# Designing a minibinder against a DUF3293 protein

The target is a DUF3293 domain-containing protein from Pinirhizobacter, or possibly one domain of it.

Target sequence: MALVNAHDTAYRRTDYRVRLPRGGHASIRVDAPLPPELSAVIGEACWAIITGWNPGSVRQSPEVNRAAQRRLLGLLKAASPSVLWPSVGVGNQLWREASLFVVGIDAWRILAIAEACGQHAIVCGKGKARPALAWL

Starting binder sequence: MSEEEEEEKVDLKLLKRAVERLKKSGNGGSDSVFILAQIYHILRRLRRRGNFSKELKEAMKEILEIVEDIDDSSPPEILSLAREVKALIKESM

A model of the two together, with the target as the first chain:
């Protein structure tokens, strides 16, 4: 619980900026309404923001994080999502963390992939429901 | 306390939070799909470790009551997860 409590506020303050295919970005924030651009793409499907970075919440070198992100990308592609777009989590003090926005993978599968990548939480939802933080 | 006991305590806390969120979201809502998936995921982890505390058994009974009340008109993902959660609990009891 100490790890969960220490990171919960950071997740809730993070701006998850999803890169749109025609340029620009759209922001996802825990407990805030989804922007219309993303609601349209999500429809009624399950979606998540997942990172491969810093497995186990332990800071890693850029090389390790790039490899972890490639592994995450491979696992997500294998699950045949309808959408898989780059995103970046932007926190306070210029904190930035690469992530992936995914739509159309079953919720239990998303959680299994996140756990396999050493992640302790994801941002997720279904349809128009507000983004939620799911701890693993 | 061993590492295994600490992990079980964390998992039980997460499970209880997920159950409270499930009760608040209402059965069958779109919020419920990730909550049920999380509950399933946590239960699988706890079951693999073996012994079930009284607290875990009580949580499992509460979960079972909730998932048995899920309306048959709910989205297929919710019905599927509810079935898997029910089966896991029944195997554990």
């Amino acid at each position: 619980m100490a790890l969960v409590n220490a990171h919960d506020t950071a997740y809730r303050r993070t701006d998850y900026r999803v890169r749109l295919p025609r340029g620009g970005h759209a922001s996802i924030r825990v407990d805030a309404p989804l922007p219309p651009e993303l609601s349209a793409v999500i429809g009624e499907a399950c979606w998540a923001i997942i990172t491969g970075w810093n497995p186990g919440s332990v800071r890693q070198s850029p090389e390790v994080n790039r490899a972890a992100q490639r592994r995450l990308l491979g696992l997500l592609k294998a699950a045949s999502p309808s959408v898989l777009w780059p995103s970046v989590g932007v926190g306070n003090q210029l904190w930035r963390e690469a992530s992936l926005f995914v739509v159309g993978i079953d919720a239990w599968r998303i959680l299994a992939i996140a756990e396999a990548c050493g992640q302790h939480a994801i941002v997720c939802g279904k349809g128009k429901a507000r983004p939620a933080l799911a701890w693993l | 306390m061993s590492e295994e006991e600490e992990e079980e305590k964390v998992d039980l806390k997460l499970l209880k939070r997920a159950v409270e969120r499930l009760k608040k979201s209402g059965n069958g809502g779109s919020d419920s799909v990730f909550i049920l998936a999380q509950i399933y995921h946590i239960l699988r982890r706890l079951r693999r470790r073996g012994n079930f505390s009284k607290e875990l058994k009580e949580a499992m009974k509460e979960i079972l009551e909730i998932v048995e009340d899920i309306d048959d008109s709910s989205p297929p993902e919710i019905l599927s997860l509810a079935r898997e959660v029910k089966a896991l609990i029944k195997e554990s009891m």

All structures and changes in binding described here are computed predictions, not measurements.

## 1. Positions 30 and 75

The binder's first mutations are S to N at position 30 and P to D at position 75. S30, in helix 2, rests against target K126, while P75 sits in a loop with no lasting contact.

The design ranks better than the start and becomes the parent sequence. N30 stays against K126, D75 forms a salt bridge with it, and binder F34 reaches target L111. An acid beside this lysine plausibly helps, but neither mutation is tested alone.

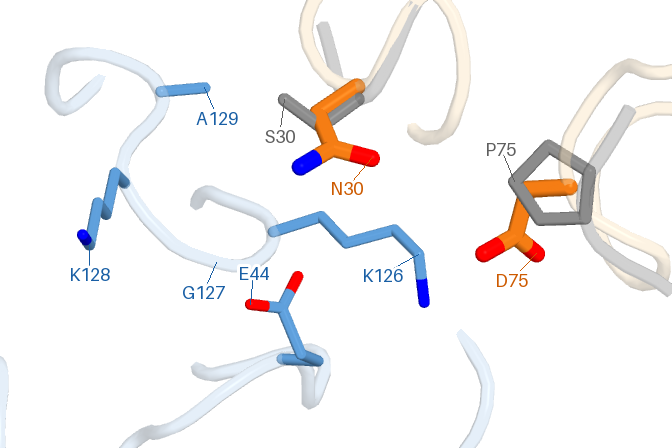
S to N at position 30 and P to D at position 75 near target E44 and K126, with old side chains gray, new ones orange and target residues blue. Throughout, dashed lines are the polar contacts of just the one model drawn; only those that persist from model to model count as bonds in the text.

## 2. Positions 13, 21 and 25

Helix 1 takes K to E at position 13, R to K at position 21 and S to V at position 25. K13 touches target M1, R21 grazes target A132 and L133, and S25 has no partner.

The result ranks better, so all three are carried forward. E13 keeps M1 and V25 stays unengaged. K21 hydrogen-bonds to the target's L133 backbone, and binder R17 to target N5, which may help seat the helix.

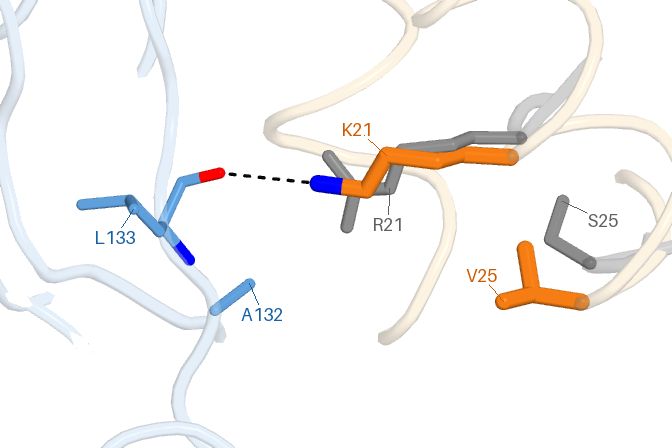
R to K at position 21 and S to V at position 25, with target A132 and L133.

## 3. Positions 40 and 85

Next come Y to W at position 40, in helix 2, and V to I at position 85, in helix 4. Neither old residue keeps contact with the target.

This design ranks better and replaces the parent sequence. W40 lies against target W108, while I85 makes no contact. The larger ring probably buries more hydrophobic surface, although I85 could contribute through the binder's fold.

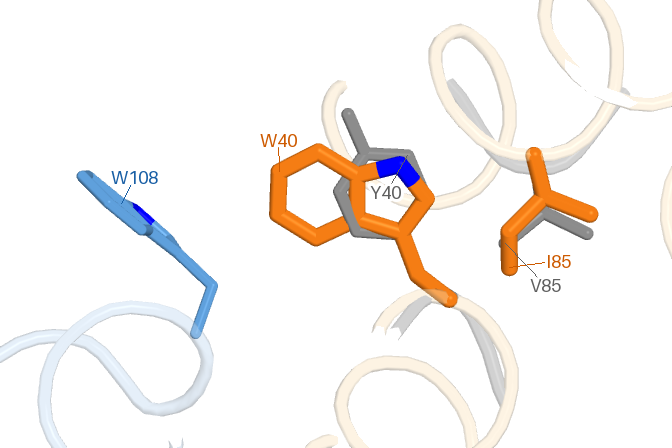
Y to W at position 40 and V to I at position 85, with target W108.

## 4. Positions 31, 51 and 88

The mutations are D to E at position 31, N to A at position 51 and L to I at position 88. D31, in helix 2, brushes target A129 and R130; the other two have no partners.

The combination ranks better and is kept. E31 settles against A129, perhaps through its extra length, while A51 and I88 stay unengaged. Binder H41 gains target L136, and binder R48 and E77 form salt bridges with target E115 and K126, respectively. The benefit may therefore be spread across the interface.

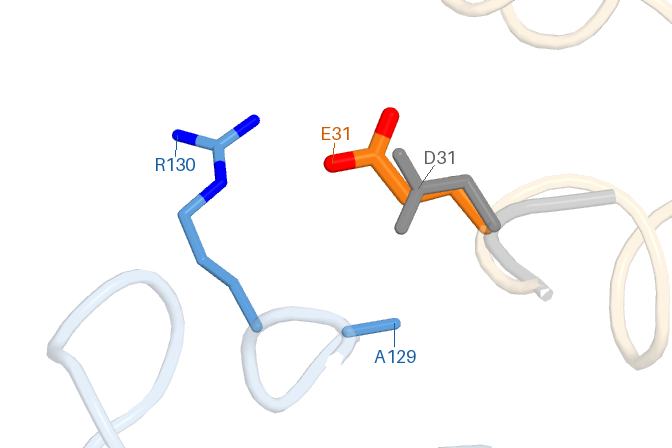
D to E at position 31, with target A129 and R130.

## 5. Positions 11, 24 and 86

Here we have D to T at position 11, K to E at position 24 and K to I at position 86. None of these helical residues engages the target.

The design ranks worse, and the parent sequence stands. The new residues make no contacts either. Binder K21 loses its hydrogen bond, but the contacts offer no clear explanation.

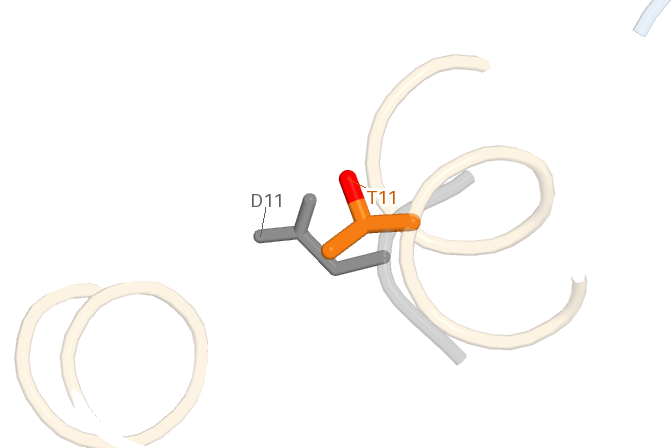
D to T at position 11, with no target residue close enough to draw.

## 6. Positions 27 and 44

This design pairs N to P at position 27 with R to K at position 44. N27 is a loop residue without a partner, and R44, in helix 2, skims target W108.

It ranks about the same and is not adopted. Neither new residue holds a contact. Binder R48 loses its salt bridge to target E115, so that pairing seems dispensable.

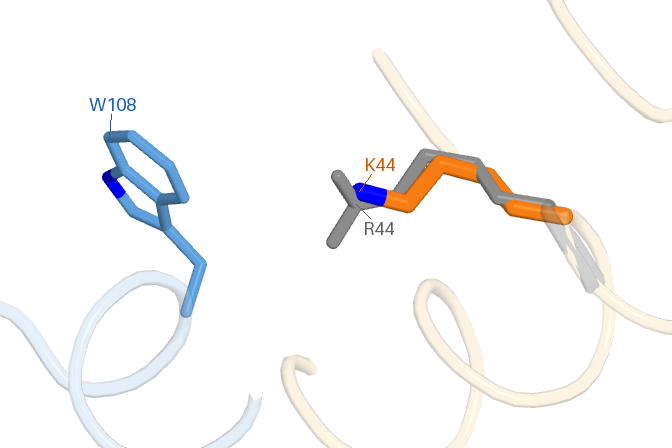
R to K at position 44, with target W108.

## 7. Positions 13, 34 and 77

The binder receives E to T at position 13, F to L at position 34 and E to L at position 77. E13 touches target M1. F34, in helix 2, nestles among target C46, A107, I110, L111, C124 and G125. E77, in helix 4, pairs with target K126 and hydrogen-bonds to the A107 backbone, near the like-charged D106.

The design ranks far worse and is dropped. T13 keeps M1, but L34 loses C46, I110 and L111, and L77 merely leans on K126. An underfilled hydrophobic pocket and a lost salt bridge are both likely costs.

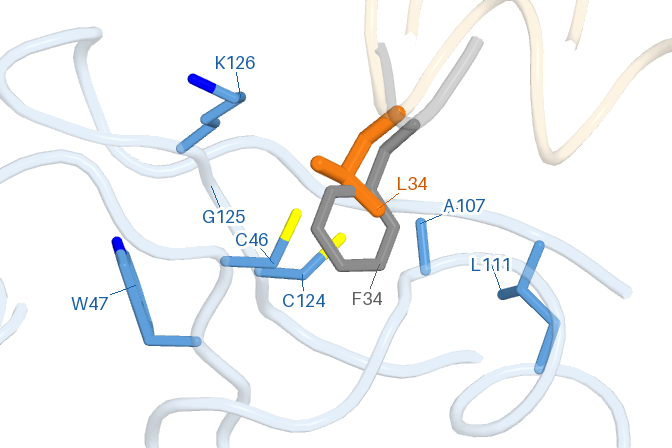
F to L at position 34, with target residues including C46, A107, L111 and C124.

## 8. Positions 17 and 34

Now consider R to E at position 17 with F to V at position 34. R17, in helix 1, touches target M1, and F34 occupies the hydrophobic pocket.

This pair ranks worse than the parent sequence, which stays. E17 still touches M1, while V34 retains only target C124 and G125. Valine is probably too small, though the charge reversal may also matter. It removes more bulk than leucine for a milder setback, suggesting that design 7's other mutations added to that loss.

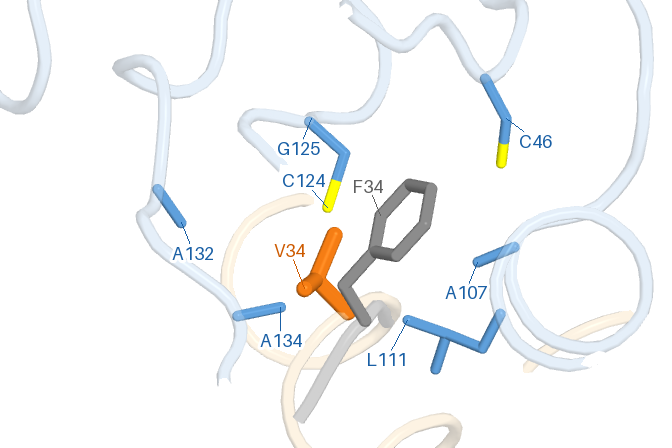
F to V at position 34, with target residues including C46, L111, C124 and G125.

## 9. Positions 17, 31 and 33

The mutations are R to F at position 17, E to S at position 31 and V to N at position 33. The old residues touch target M1, A129 and K126, respectively.

The outcome ranks far worse, and none is kept. F17 gives up M1 and only grazes target W135, S31 hardly reaches A129, and N33 meets target C46 and K126. Binder N30, H41 and R48 also shed contacts. Partly burying a polar amide at position 33 may be costly, but the causes cannot be separated.

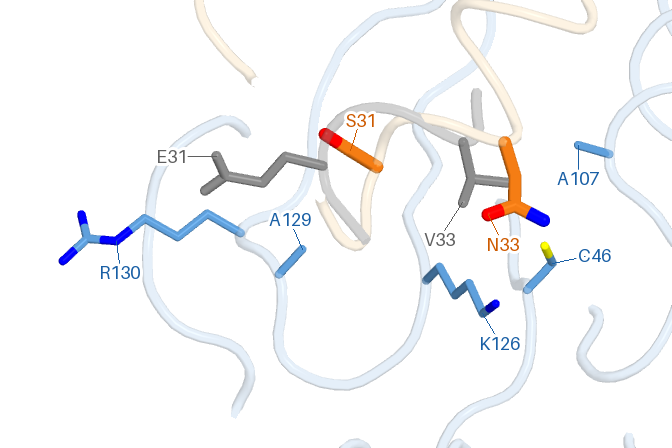
V to N at position 33 and E to S at position 31, with target C46, A107, K126, A129 and R130.

## 10. Positions 24 and 87

K to E at position 24 returns, alongside A to K at position 87. Neither old residue has a target partner.

The ranking is essentially unchanged, as is the parent sequence. Both positions stay unengaged, and binder K21 again loses its hydrogen bond. This hints that design 5 suffered from its mutations at positions 11 or 86.

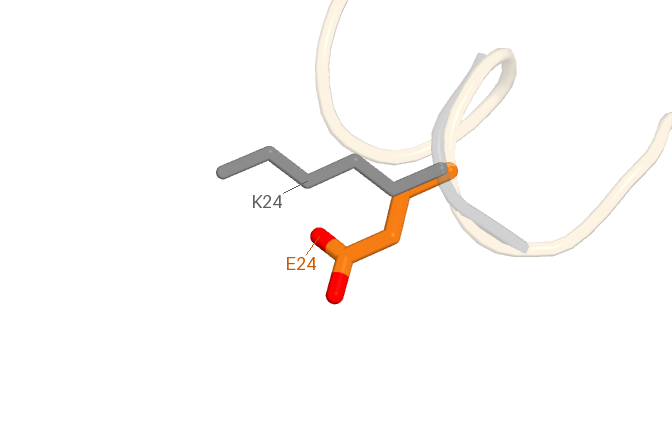
K to E at position 24, with no target residue near enough to show.

## 11. Positions 31 and 48

Helix 2 takes E to D at position 31 and R to Y at position 48. E31 rests on target A129, and R48 pairs with target E115.

The design ranks worse and is set aside. D31 only brushes target A129 and R130, Y48 finds no partner, and binder H41 loses target L111 and L136. Since design 6 tolerates losing the R48 salt bridge, looser packing is the more plausible cause.

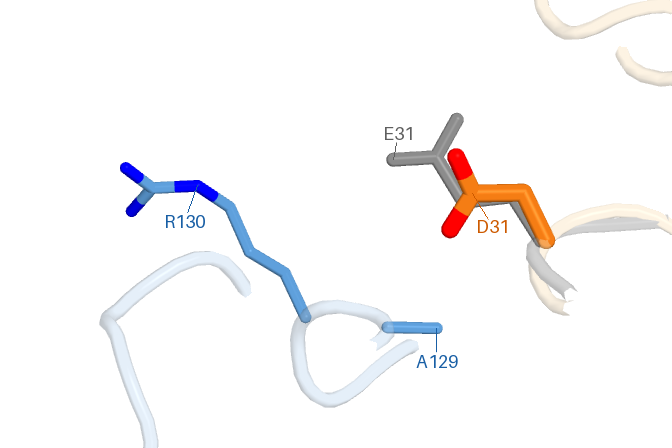
E to D at position 31, with target A129 and R130.

## 12. Positions 44 and 75

Here R to L at position 44 accompanies D to P at position 75. In the parent sequence, R44 skims target W108, and D75 now only grazes target K126.

The design ranks about level and is not carried forward. Neither new residue engages the target. Restoring proline has no evident cost, so D75 seems unnecessary in this background, whatever its role in design 1.

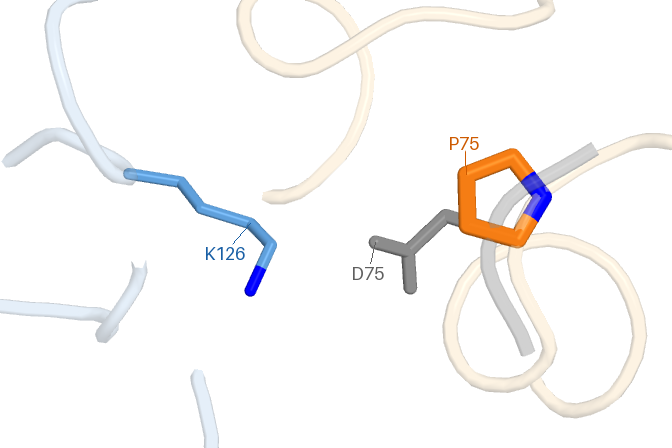
D to P at position 75, with target K126.

## 13. Positions 31 and 77

The mutations are E to F at position 31 and E to K at position 77. E31 touches target A129, while E77 binds target K126 and the A107 backbone.

This design ranks far worse, leaving the parent sequence in place. F31 moves to target A132, K77 forms a salt bridge with target D106, and binder H41 loses packing against target E115 and L136. Pairing with D106 apparently cannot offset losing K126, the bulk at position 31, or both.

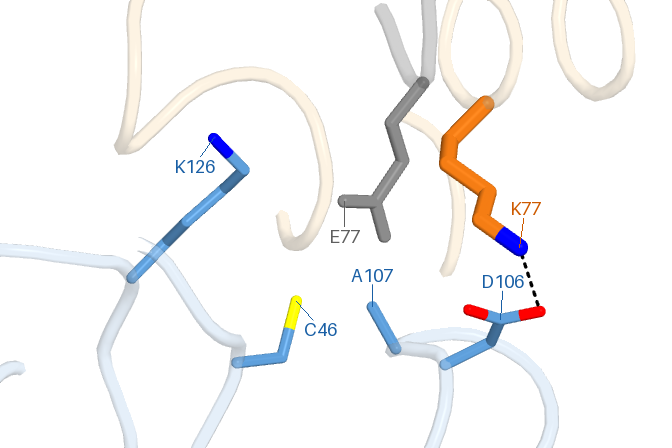
E to K at position 77, with target C46, D106, A107 and K126.

## 14. Positions 38 and 77

Q to M at position 38 is combined with E to L at position 77. Q38, in helix 2, hydrogen-bonds to the target's W135 backbone, and E77 pairs with target K126.

The pair ranks far worse and is discarded. M38 touches target A134 and L77 touches K126, but neither side chain can replace the lost polar bonds. Every design that removes E77 fares far worse, which implicates this acid, although it never changes alone.

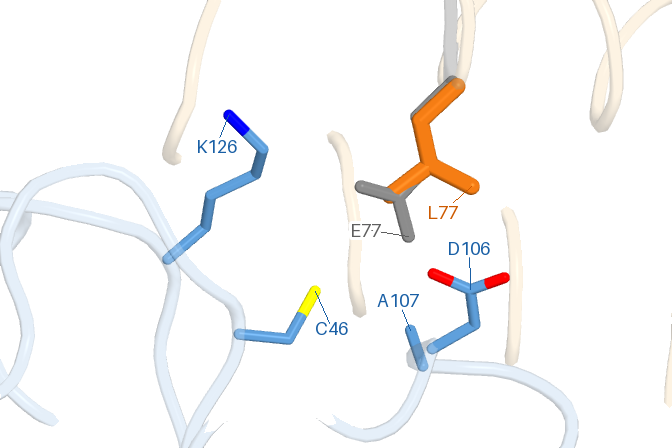
E to L at position 77, with target C46, D106, A107 and K126.

## 15. Positions 17 and 75

Next are R to K at position 17 and D to K at position 75. R17 touches target M1, and D75 lies at the fringe of target K126.

The design ranks much the same, so the parent sequence remains. K17 brushes target V4, and K75 forms a salt bridge with target E44. Position 75 thus appears to accept either charge. Binder E77 loses its backbone hydrogen bond, suggesting that its charge is what matters more.

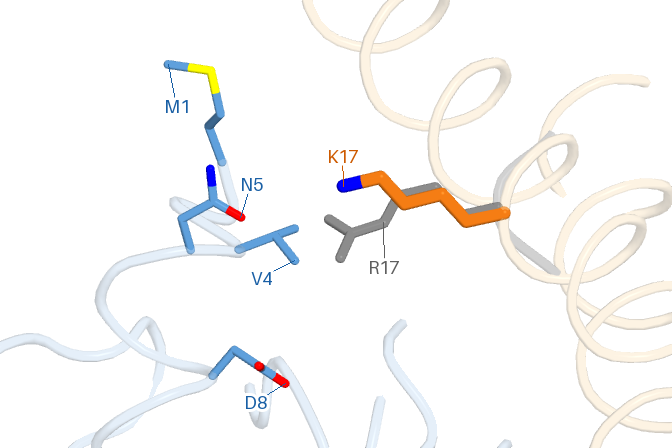
R to K at position 17, with target M1, V4, N5 and D8.

## 16. Positions 45 and 84

The binder takes R to K at position 45 and E to N at position 84. R45, in helix 2, pairs with target E115; E84 has no partner.

There is no appreciable change in rank, and neither mutation is kept. K45 trades the salt bridge for a hydrogen bond to the target's L136 backbone, possibly an even exchange, and N84 stays unengaged.

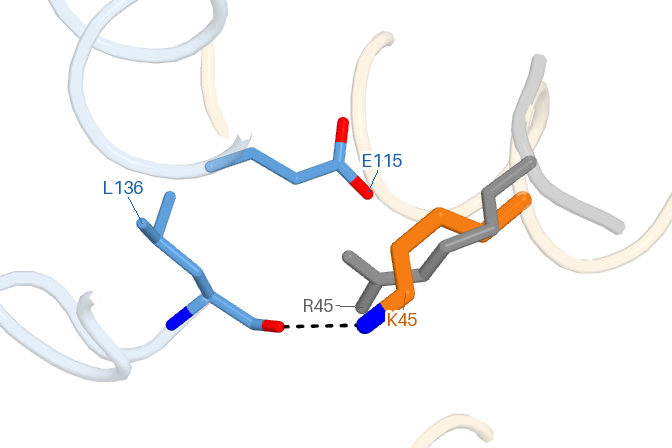
R to K at position 45, with target E115 and L136.

## What the target wants

The best is design 4, which carries the mutations of designs 1 through 4. It ranks far better than the start and has a confidently predicted interface.

Final binder sequence: MSEEEEEEKVDLELLKRAVEKLKKVGNGGNESVFILAQIWHILRRLRRRGAFSKELKEAMKEILEIVEDIDDSSDPEILSLAREIKAIIKESM

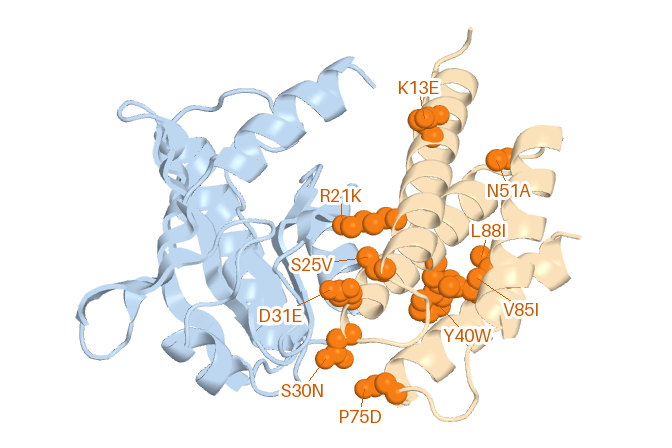
The final complex, with the target pale blue, the binder pale orange and side chains that differ from the start as orange spheres.

Because mutations always come in groups, preferences at single positions are inferences. The predictions favor a large aromatic residue at binder position 34, filling the pocket around target C46, I110, L111 and C124, and an acid at position 77 facing target K126. They also favor tryptophan at position 40 against target W108, glutamate at 31 against target A129, a small hydrophobic residue at 33, and glutamine at 38 for the target's W135 backbone.

Binder L14 against target W135 and binder H41 against target L111, E115 and L136 also support the modelled interface, but are never varied. Binder positions 44 and 75 look tolerant, and the individual polar bonds of K21, R45 and R48 seem expendable.

For predicted binding, avoid shrinking F34, removing or reversing the charge of E77, and trading interface hydrogen bonds for hydrophobic contact alone.